The starting design is a 114-residue nanobody directed against a DUF4258 domain-containing protein from Pseudomonadota, and it sits mainly along one short strand of the target and the helix that follows. Every structure and effect described here is computed, and none rests on a binding measurement.

Target sequence, possibly a single domain of the protein: MGQASISRIRDCIRSLNYAVSLHAAEGLDDDNLTIFDLESIILSGRIVERQRDHDWGERKYLIRGRTSDGREAEAAVKLGFDHITLVVITVYLV

Starting nanobody, numbered sequentially along the chain: QVQLVETGGGLVQPGGSLRLSCTASGFPVRYLIMTWYRQAPGKQRELVAVIIGIGGRTNYTDSVRGRFTISRDNTKNMVYLQMNSLKPEDTAVYYCNVPDDDSWGQGTQVTVSS

Here is the predicted structure of the unmutated complex.
């Protein structure tokens, strides 16, 4: 399957090829998390779930990792239609 | 919540230029997917330009490619649409928005008259 790997997801973060959705931006604020925490969650994390949008084959990935100060958190992400940009859909503490 | 306000519209002759501004509050635009849409009378709203997240990659609908430039000032939390070589077909209300936001502002009217 032409799915994203955790290595590819991390590369998006390292290359600054990512964006935060409006919903994820609100999630960061709700939990008092910074953009650096978001990057830490993804760079330290592993894929714990894969979700499928039945209509168009869009893949969403749940990444479990740690904030900059070590708290456990999850981020839901997808690759955009360009297959280059990582879109962060949600972020929350576990 | 992110609040977006469009300004800078006006009346301009064909071949002229205009710069639209989108003032954002509530979240840094540098992390968001920011879009410009337009809606001409009697037509559906259409995507014009996008600037994507930290990397700031841009894309445009074919009819404006090479004439319009989306950009932003992350310190002022503003997004811009520079419109050059304007044509009567560019006449529309222009909107700044983020994907999946169902809340639309009033937009800013651009009129290109011969």
């Amino acid at each position: 399957m032409g799915q994203a790997s955790i290595s590819r997801i991390r590369d998006c973060i390292r290359s600054l090829n990512y964006a935060v959705s409006l919903h994820a931006a609100e999630g960061l604020d709700d939990d008092n998390l910074t953009i650096f925490d978001l990057e830490s969650i993804i760079l330290s994390g592993r894929i714990v779930e894969r979700q499928r949008d039945h209509d168009w084959g869009e893949r969403k990935y749940l990444i479990r990792g740690r904030t900059s100060d070590g708290r456990e958190a999850e981020a839901a992400v997808k690759l955009g239609f360009d297959h280059i940009t990582l879109v962060v859909i949600t972020v929350y503490l576990v | 919540q992110v609040q977006l306000v469009e300004t800078g519209g006006g009346l301009v002759q064909p071949g002229g230029s205009l710069r639209l501004s989108c003032t954002a509050s509530g979240f840094p635009v540098r992390y968001l997917i920011m879009t410009w849409y337009r809606q001409a009378p009697g037509k559906q709203r259409e995507l014009v330009a996008v600037i994507i997240g930290i990397g700031g990659r841009t894309n445009y609908t074919d009819s404006v490619r090479g004439r319009f430039t989306i950009s932003r000032d992350n310190t002022k939390n503003m997004v811009y649409l520079q419109m050059n070589s304007l044509k009567p077909e560019d006449t529309a209300v222009y909107y700044c928005n983020v994907p999946d936001d169902d809340s639309w502002g009033q937009g800013t009217q651009v009129t290109v008259s011969s």

In CDR1, Phe27 lies against target Val20 and Ala25, Tyr31 against Val20 and Ile35, and Ile33 against Ala19. Backbone hydrogen bonds join binder Tyr31, Ile54 and Gly55 to target Val20, Tyr18 and Leu16, respectively. In CDR2, Ile52 meets target Thr85 and Arg57 forms a salt bridge with Asp82. Framework Val2 and CDR3 residues Val98 and Asp101 gather around target Leu22. Each mutant is compared with its parent, the best design up to that point.

The first mutant changes phenylalanine 27 to tyrosine and arginine 57 to isoleucine, and seems from the prediction to bind much less strongly than the parent. It cannot be placed reliably on the target. A hydroxyl is added near nonpolar Val20 and Ala25 and the charge that paired with Asp82 is removed, so either edit could be responsible.

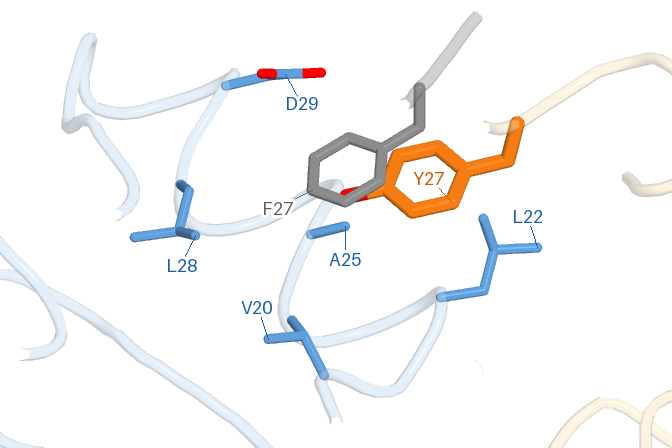
Phenylalanine 27 to tyrosine near Val20, Ala25 and Leu28, with the old side chain gray, the new one orange and target residues blue. The close-ups each come from a single predicted structure, whose polar contacts are dashed; the description keeps to bonds found in a majority of the models.

With glycine 53 changed to asparagine and arginine 57 to lysine, the predicted interaction is severely undermined. No dependable arrangement emerges. Gly53 only grazes target Tyr18 and Ala19, where a side chain may not fit, while lysine keeps the charge of arginine but shortens its reach.

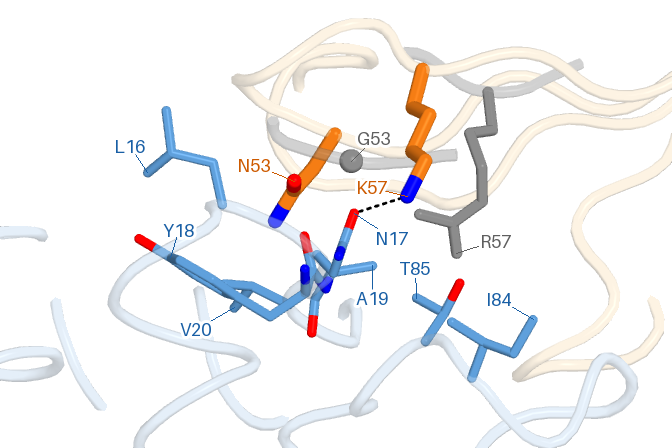
Glycine 53 to asparagine and arginine 57 to lysine, with target Tyr18, Ala19 and Thr85.

When tyrosine 31 to phenylalanine is introduced, the modelled complex is weaker, and its geometry is uncertain. The ring that lay against target Val20 and Ile35 is retained, so the hydroxyl appears to matter, although the contacts do not show why.

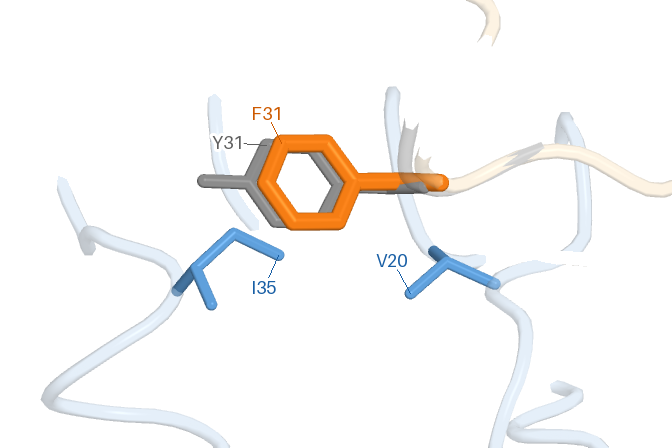
Tyrosine 31 to phenylalanine, with target Val20 and Ile35.

Changing tyrosine 31 to serine gives a mutant predicted to bind far less strongly than the parent, with no settled position. Serine offers a hydroxyl but no ring, and is probably too small to cover target Val20 and Ile35.

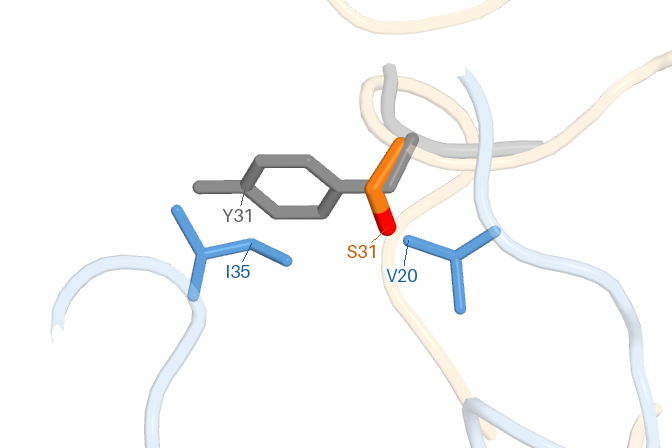
Tyrosine 31 to serine, with target Val20 and Ile35.

What phenylalanine 27 to methionine and glycine 55 to leucine do to predicted binding is leave it about as it is. Met27 keeps target Ala25 but loses Val20. Leu55 trades the backbone hydrogen bond to Leu16 for packing against Leu16 and Asn17, so gains and losses may cancel.

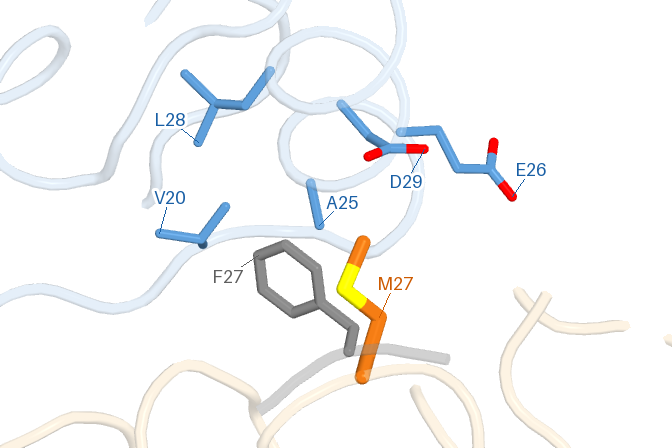
Phenylalanine 27 to methionine, with target Val20, Ala25 and Leu28.

The aspartate 101 to serine mutant seems, by computation, to bind more strongly than the parent. Asp101 rests against target Leu22, whereas serine hardly reaches it. The likely benefit is removal of a charge from beside a hydrophobic side chain. Ser101 is carried forward.

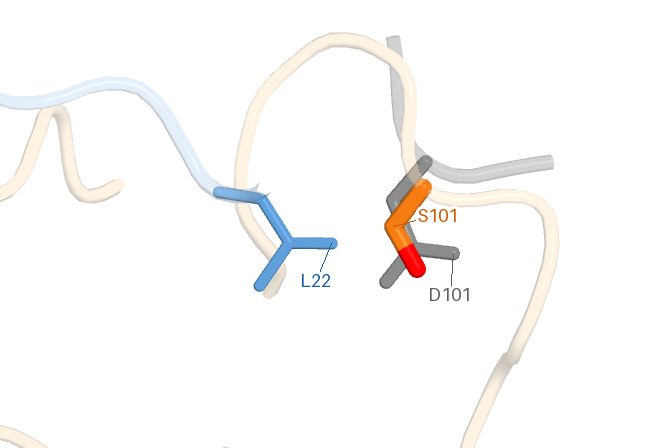
Aspartate 101 to serine, with target Leu22.

Due to leucine 32 to lysine in CDR1, the modelled interaction is badly undermined, and the binder's placement becomes unreliable. Leu32 only skims target Val20, Ser21 and Ala25, but a positive charge may be costly in that largely nonpolar space.

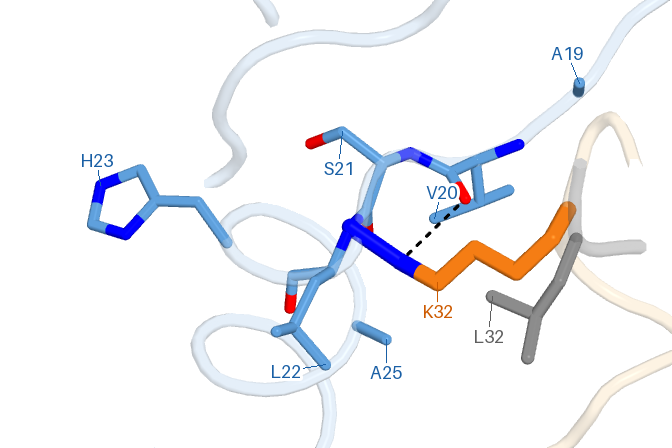
Leucine 32 to lysine, with target Val20, Ser21 and Ala25.

When phenylalanine 27 to serine and leucine 32 to glutamine are introduced, the predicted complex is hardly different in strength. Ser27 gives up the ring's packing on target Val20, Ala25 and Leu28. Gln32 may compensate by hydrogen bonding to the Val20 backbone and meeting Leu22, while binder Tyr31, Ile54 and Arg57 also gain contacts.

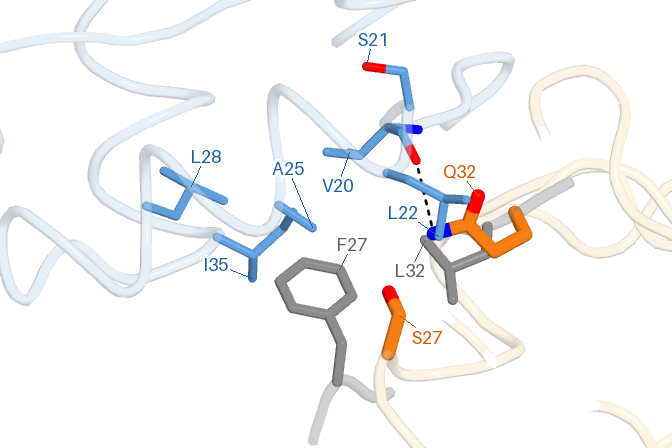
Phenylalanine 27 to serine and leucine 32 to glutamine, with target Val20, Leu22 and Ala25.

For leucine 32 to methionine with isoleucine 54 to glycine, computed binding is weaker than the parent's. Met32 reaches target Leu22, and Gly54 keeps the backbone bond to Tyr18. The lost side-chain packing on Leu16 and Tyr18 is a plausible cause, though it is not tested alone.

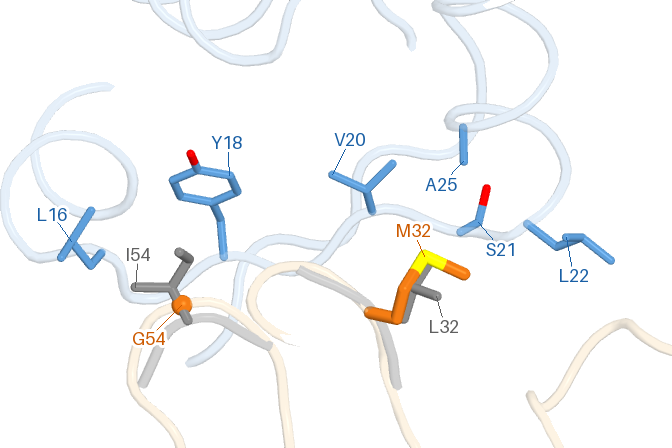
Leucine 32 to methionine and isoleucine 54 to glycine, with target Leu16, Tyr18 and Leu22.

What glycine 53 to phenylalanine does to predicted binding is weaken it sharply. The mutant finds no convincing fit. This single edit suggests that the loop has little room beside target Tyr18 and Ala19, or needs a backbone shape that glycine allows.

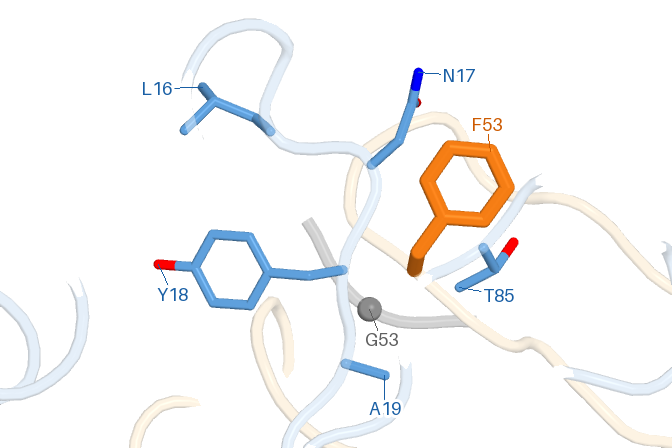
Glycine 53 to phenylalanine, with target Tyr18 and Ala19.

The mutant with phenylalanine 27 to methionine and leucine 32 to alanine seems in the model to bind about as strongly as the parent. Met27 moves from the ring's patch to target Leu22, which binder Val98 leaves, and Ala32 just brushes Val20. A new hydrogen bond from binder Arg57 to Thr85 may offset the lost packing.

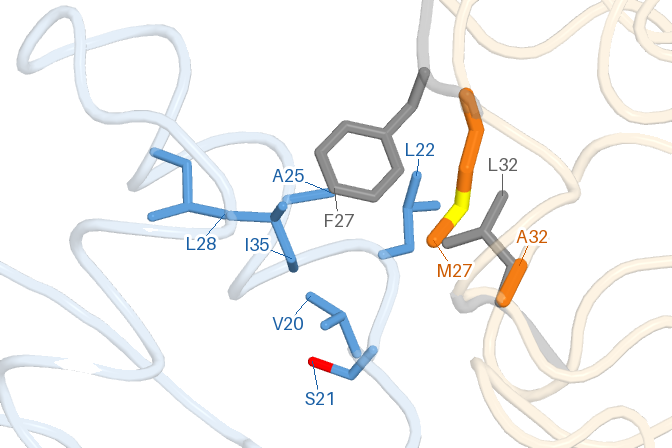
Phenylalanine 27 to methionine and leucine 32 to alanine, with target Val20, Leu22 and Ala25.

Due to isoleucine 33 to glycine and glycine 53 to aspartate, the predicted interaction is greatly undermined, leaving no trustworthy structure. One edit removes the side chain covering target Ala19 and the other puts a charge nearby. Their effects cannot be separated, but the result agrees with the earlier replacements of Gly53.

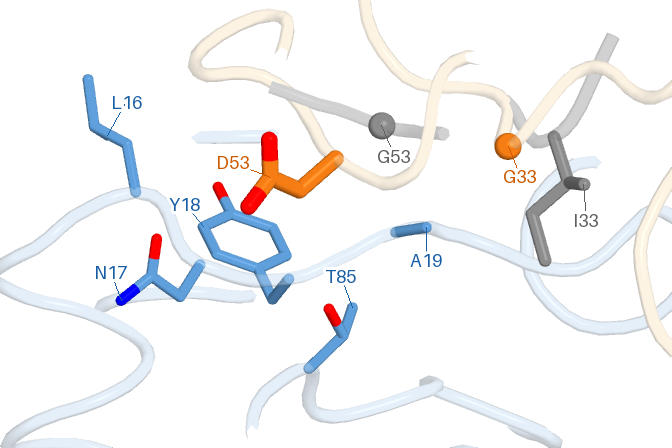
Isoleucine 33 to glycine and glycine 53 to aspartate, with target Tyr18 and Ala19.

When tyrosine 31 to leucine and isoleucine 33 to glutamate are introduced, the modelled complex is much weaker and poorly defined. Leucine lacks the ring that spans target Tyr18, Val20 and Ile35 in the parent, and glutamate brings a charge toward nonpolar Ala19. Both plausibly contribute.

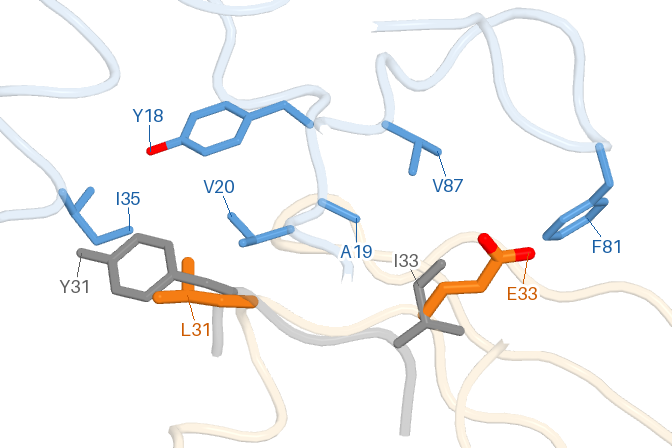
Tyrosine 31 to leucine and isoleucine 33 to glutamate, with target Ala19, Val20 and Ile35.

Assessed against the target, the mutant with glycine 55 to phenylalanine and valine 98 to alanine is predicted to bind less strongly than the parent. Phe55 lies on target Leu16 and Asn17, and Ala98 still meets Leu22. However, the backbone bonds to Leu16 and Tyr18 disappear, as does packing by binder Tyr31 on Val20 and Ile33 on Ala19. The binder appears to shift along the strand, and new contacts, including a backbone bond from Ile33 to Val20, evidently fall short.

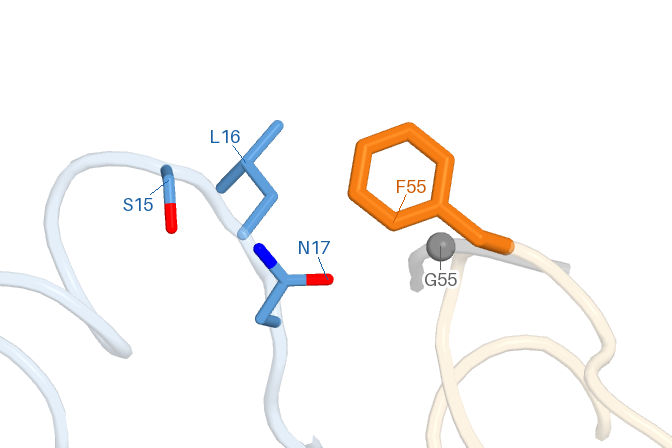
Glycine 55 to phenylalanine, with target Ser15, Leu16 and Asn17.

What tyrosine 31 to tryptophan and isoleucine 54 to threonine do to computed binding is weaken it. Trp31 preserves the tyrosine's contacts, and Thr54 adds hydrogen bonds to the backbone of target Leu16 and Tyr18. Binder Phe27 loses Leu28 and Ile33 gains Val87, but the contacts offer no clear explanation.

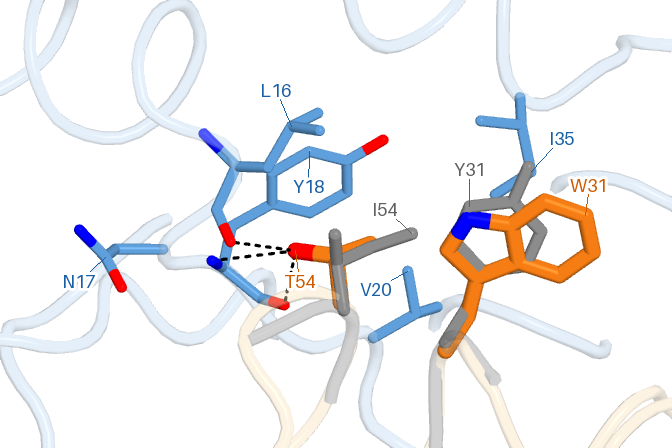
Tyrosine 31 to tryptophan and isoleucine 54 to threonine, with target Leu16, Tyr18 and Val20.

The mutant with isoleucine 54 to tyrosine and glycine 55 to arginine seems from the prediction to bind far more strongly than the parent. Tyr54 no longer packs against target Tyr18 but keeps its backbone bond there and its contact with Leu16. Arg55 replaces the glycine's bond to Leu16 with one to the Ser15 backbone, and lies along Leu16 and Asn17. A long side chain with a polar tip may suit this helix end, though neither edit is isolated. Both are carried forward.

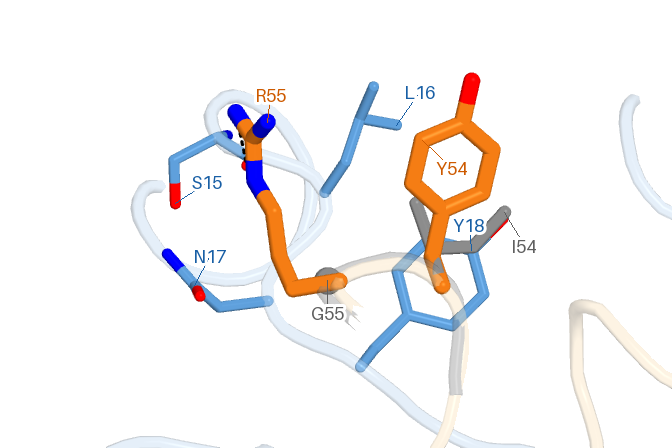
Isoleucine 54 to tyrosine and glycine 55 to arginine, with target Ser15, Leu16, Asn17 and Tyr18.

Due to arginine 57 to glutamine and valine 98 to leucine, the modelled interaction is reinforced. In the parent, Arg57 hydrogen bonds to target Asn17 and touches Ile84, whereas Gln57 bonds to Thr85. Leu98 stays on Leu22, and nearby binder Asp100 now meets Ser21 and Leu22 and bonds to the Leu22 backbone. The gain may come from either loop, and both edits are kept.

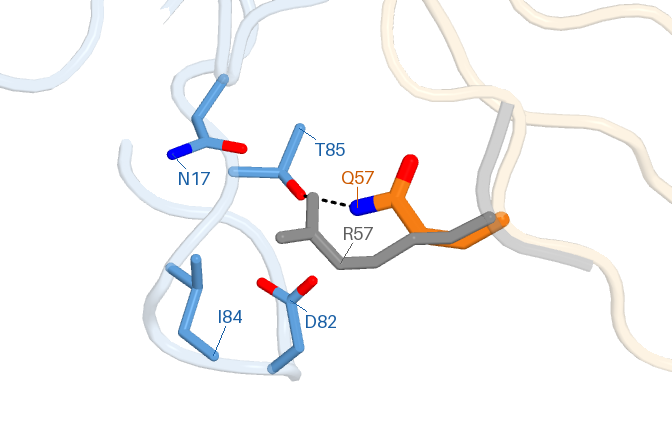
Arginine 57 to glutamine, with target Asn17, Ile84 and Thr85.

When phenylalanine 27 to methionine is introduced alone, the predicted complex is much weaker. The ring now spans target Val20, Ala25, Leu28 and Ile35, while methionine reaches only Ala25, and binder Tyr31 also loses its packing on Val20. Earlier tolerance of methionine may reflect the accompanying edits or a ring that was then less engaged.

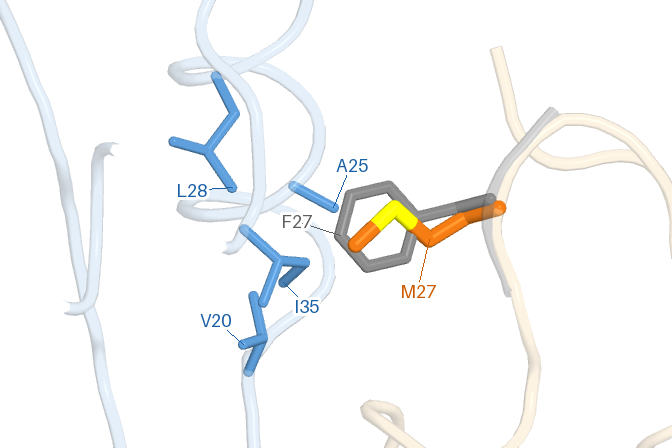
Phenylalanine 27 to methionine, with target Val20, Ala25, Leu28 and Ile35.

The best design overall carries Tyr54, Arg55, Gln57, Leu98 and Ser101. Its interface is modelled with confidence, and it is predicted to bind far more strongly than the starting nanobody.

Final sequence: QVQLVETGGGLVQPGGSLRLSCTASGFPVRYLIMTWYRQAPGKQRELVAVIIGYRGQTNYTDSVRGRFTISRDNTKNMVYLQMNSLKPEDTAVYYCNLPDSDSWGQGTQVTVSS

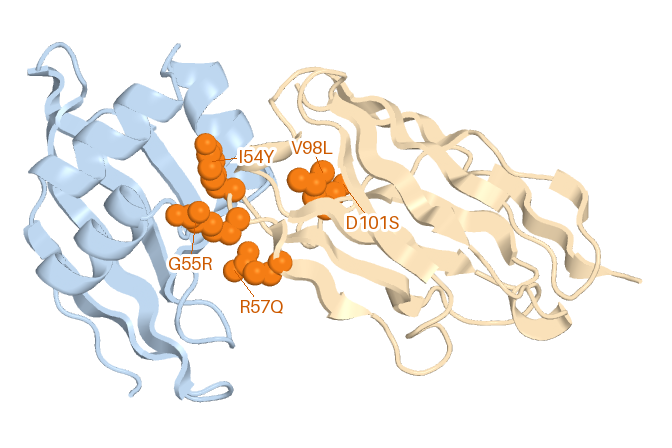
The final complex, with the target pale blue, the binder pale orange and side chains that differ from the start as orange spheres.

The predictions favor a binder that hydrogen bonds to the target backbone at Tyr18 and Val20 and covers the nonpolar surface alongside. That means phenylalanine at binder position 27 and tyrosine at 31 over target Val20, Ala25, Leu28 and Ile35, with isoleucine retained at 33 against Ala19 and glycine at 53. Near target Ser15 to Asn17, they favor Tyr54 and Arg55 as a pair. Around target Leu22 they favor small, neutral Ser101, Asp100 bonded to the backbone, and hydrophobic Leu98, the last tested only together with polar Gln57 at Thr85. The starting salt bridge to Asp82 appears dispensable.

The predictions argue against replacing Tyr31, adding a side chain at 53, placing lysine at 32 or giving up the Phe27 ring once it fills its patch. Glycine or glutamate at 33 and glycine or threonine at 54 also look unfavorable, although each appears only alongside another edit.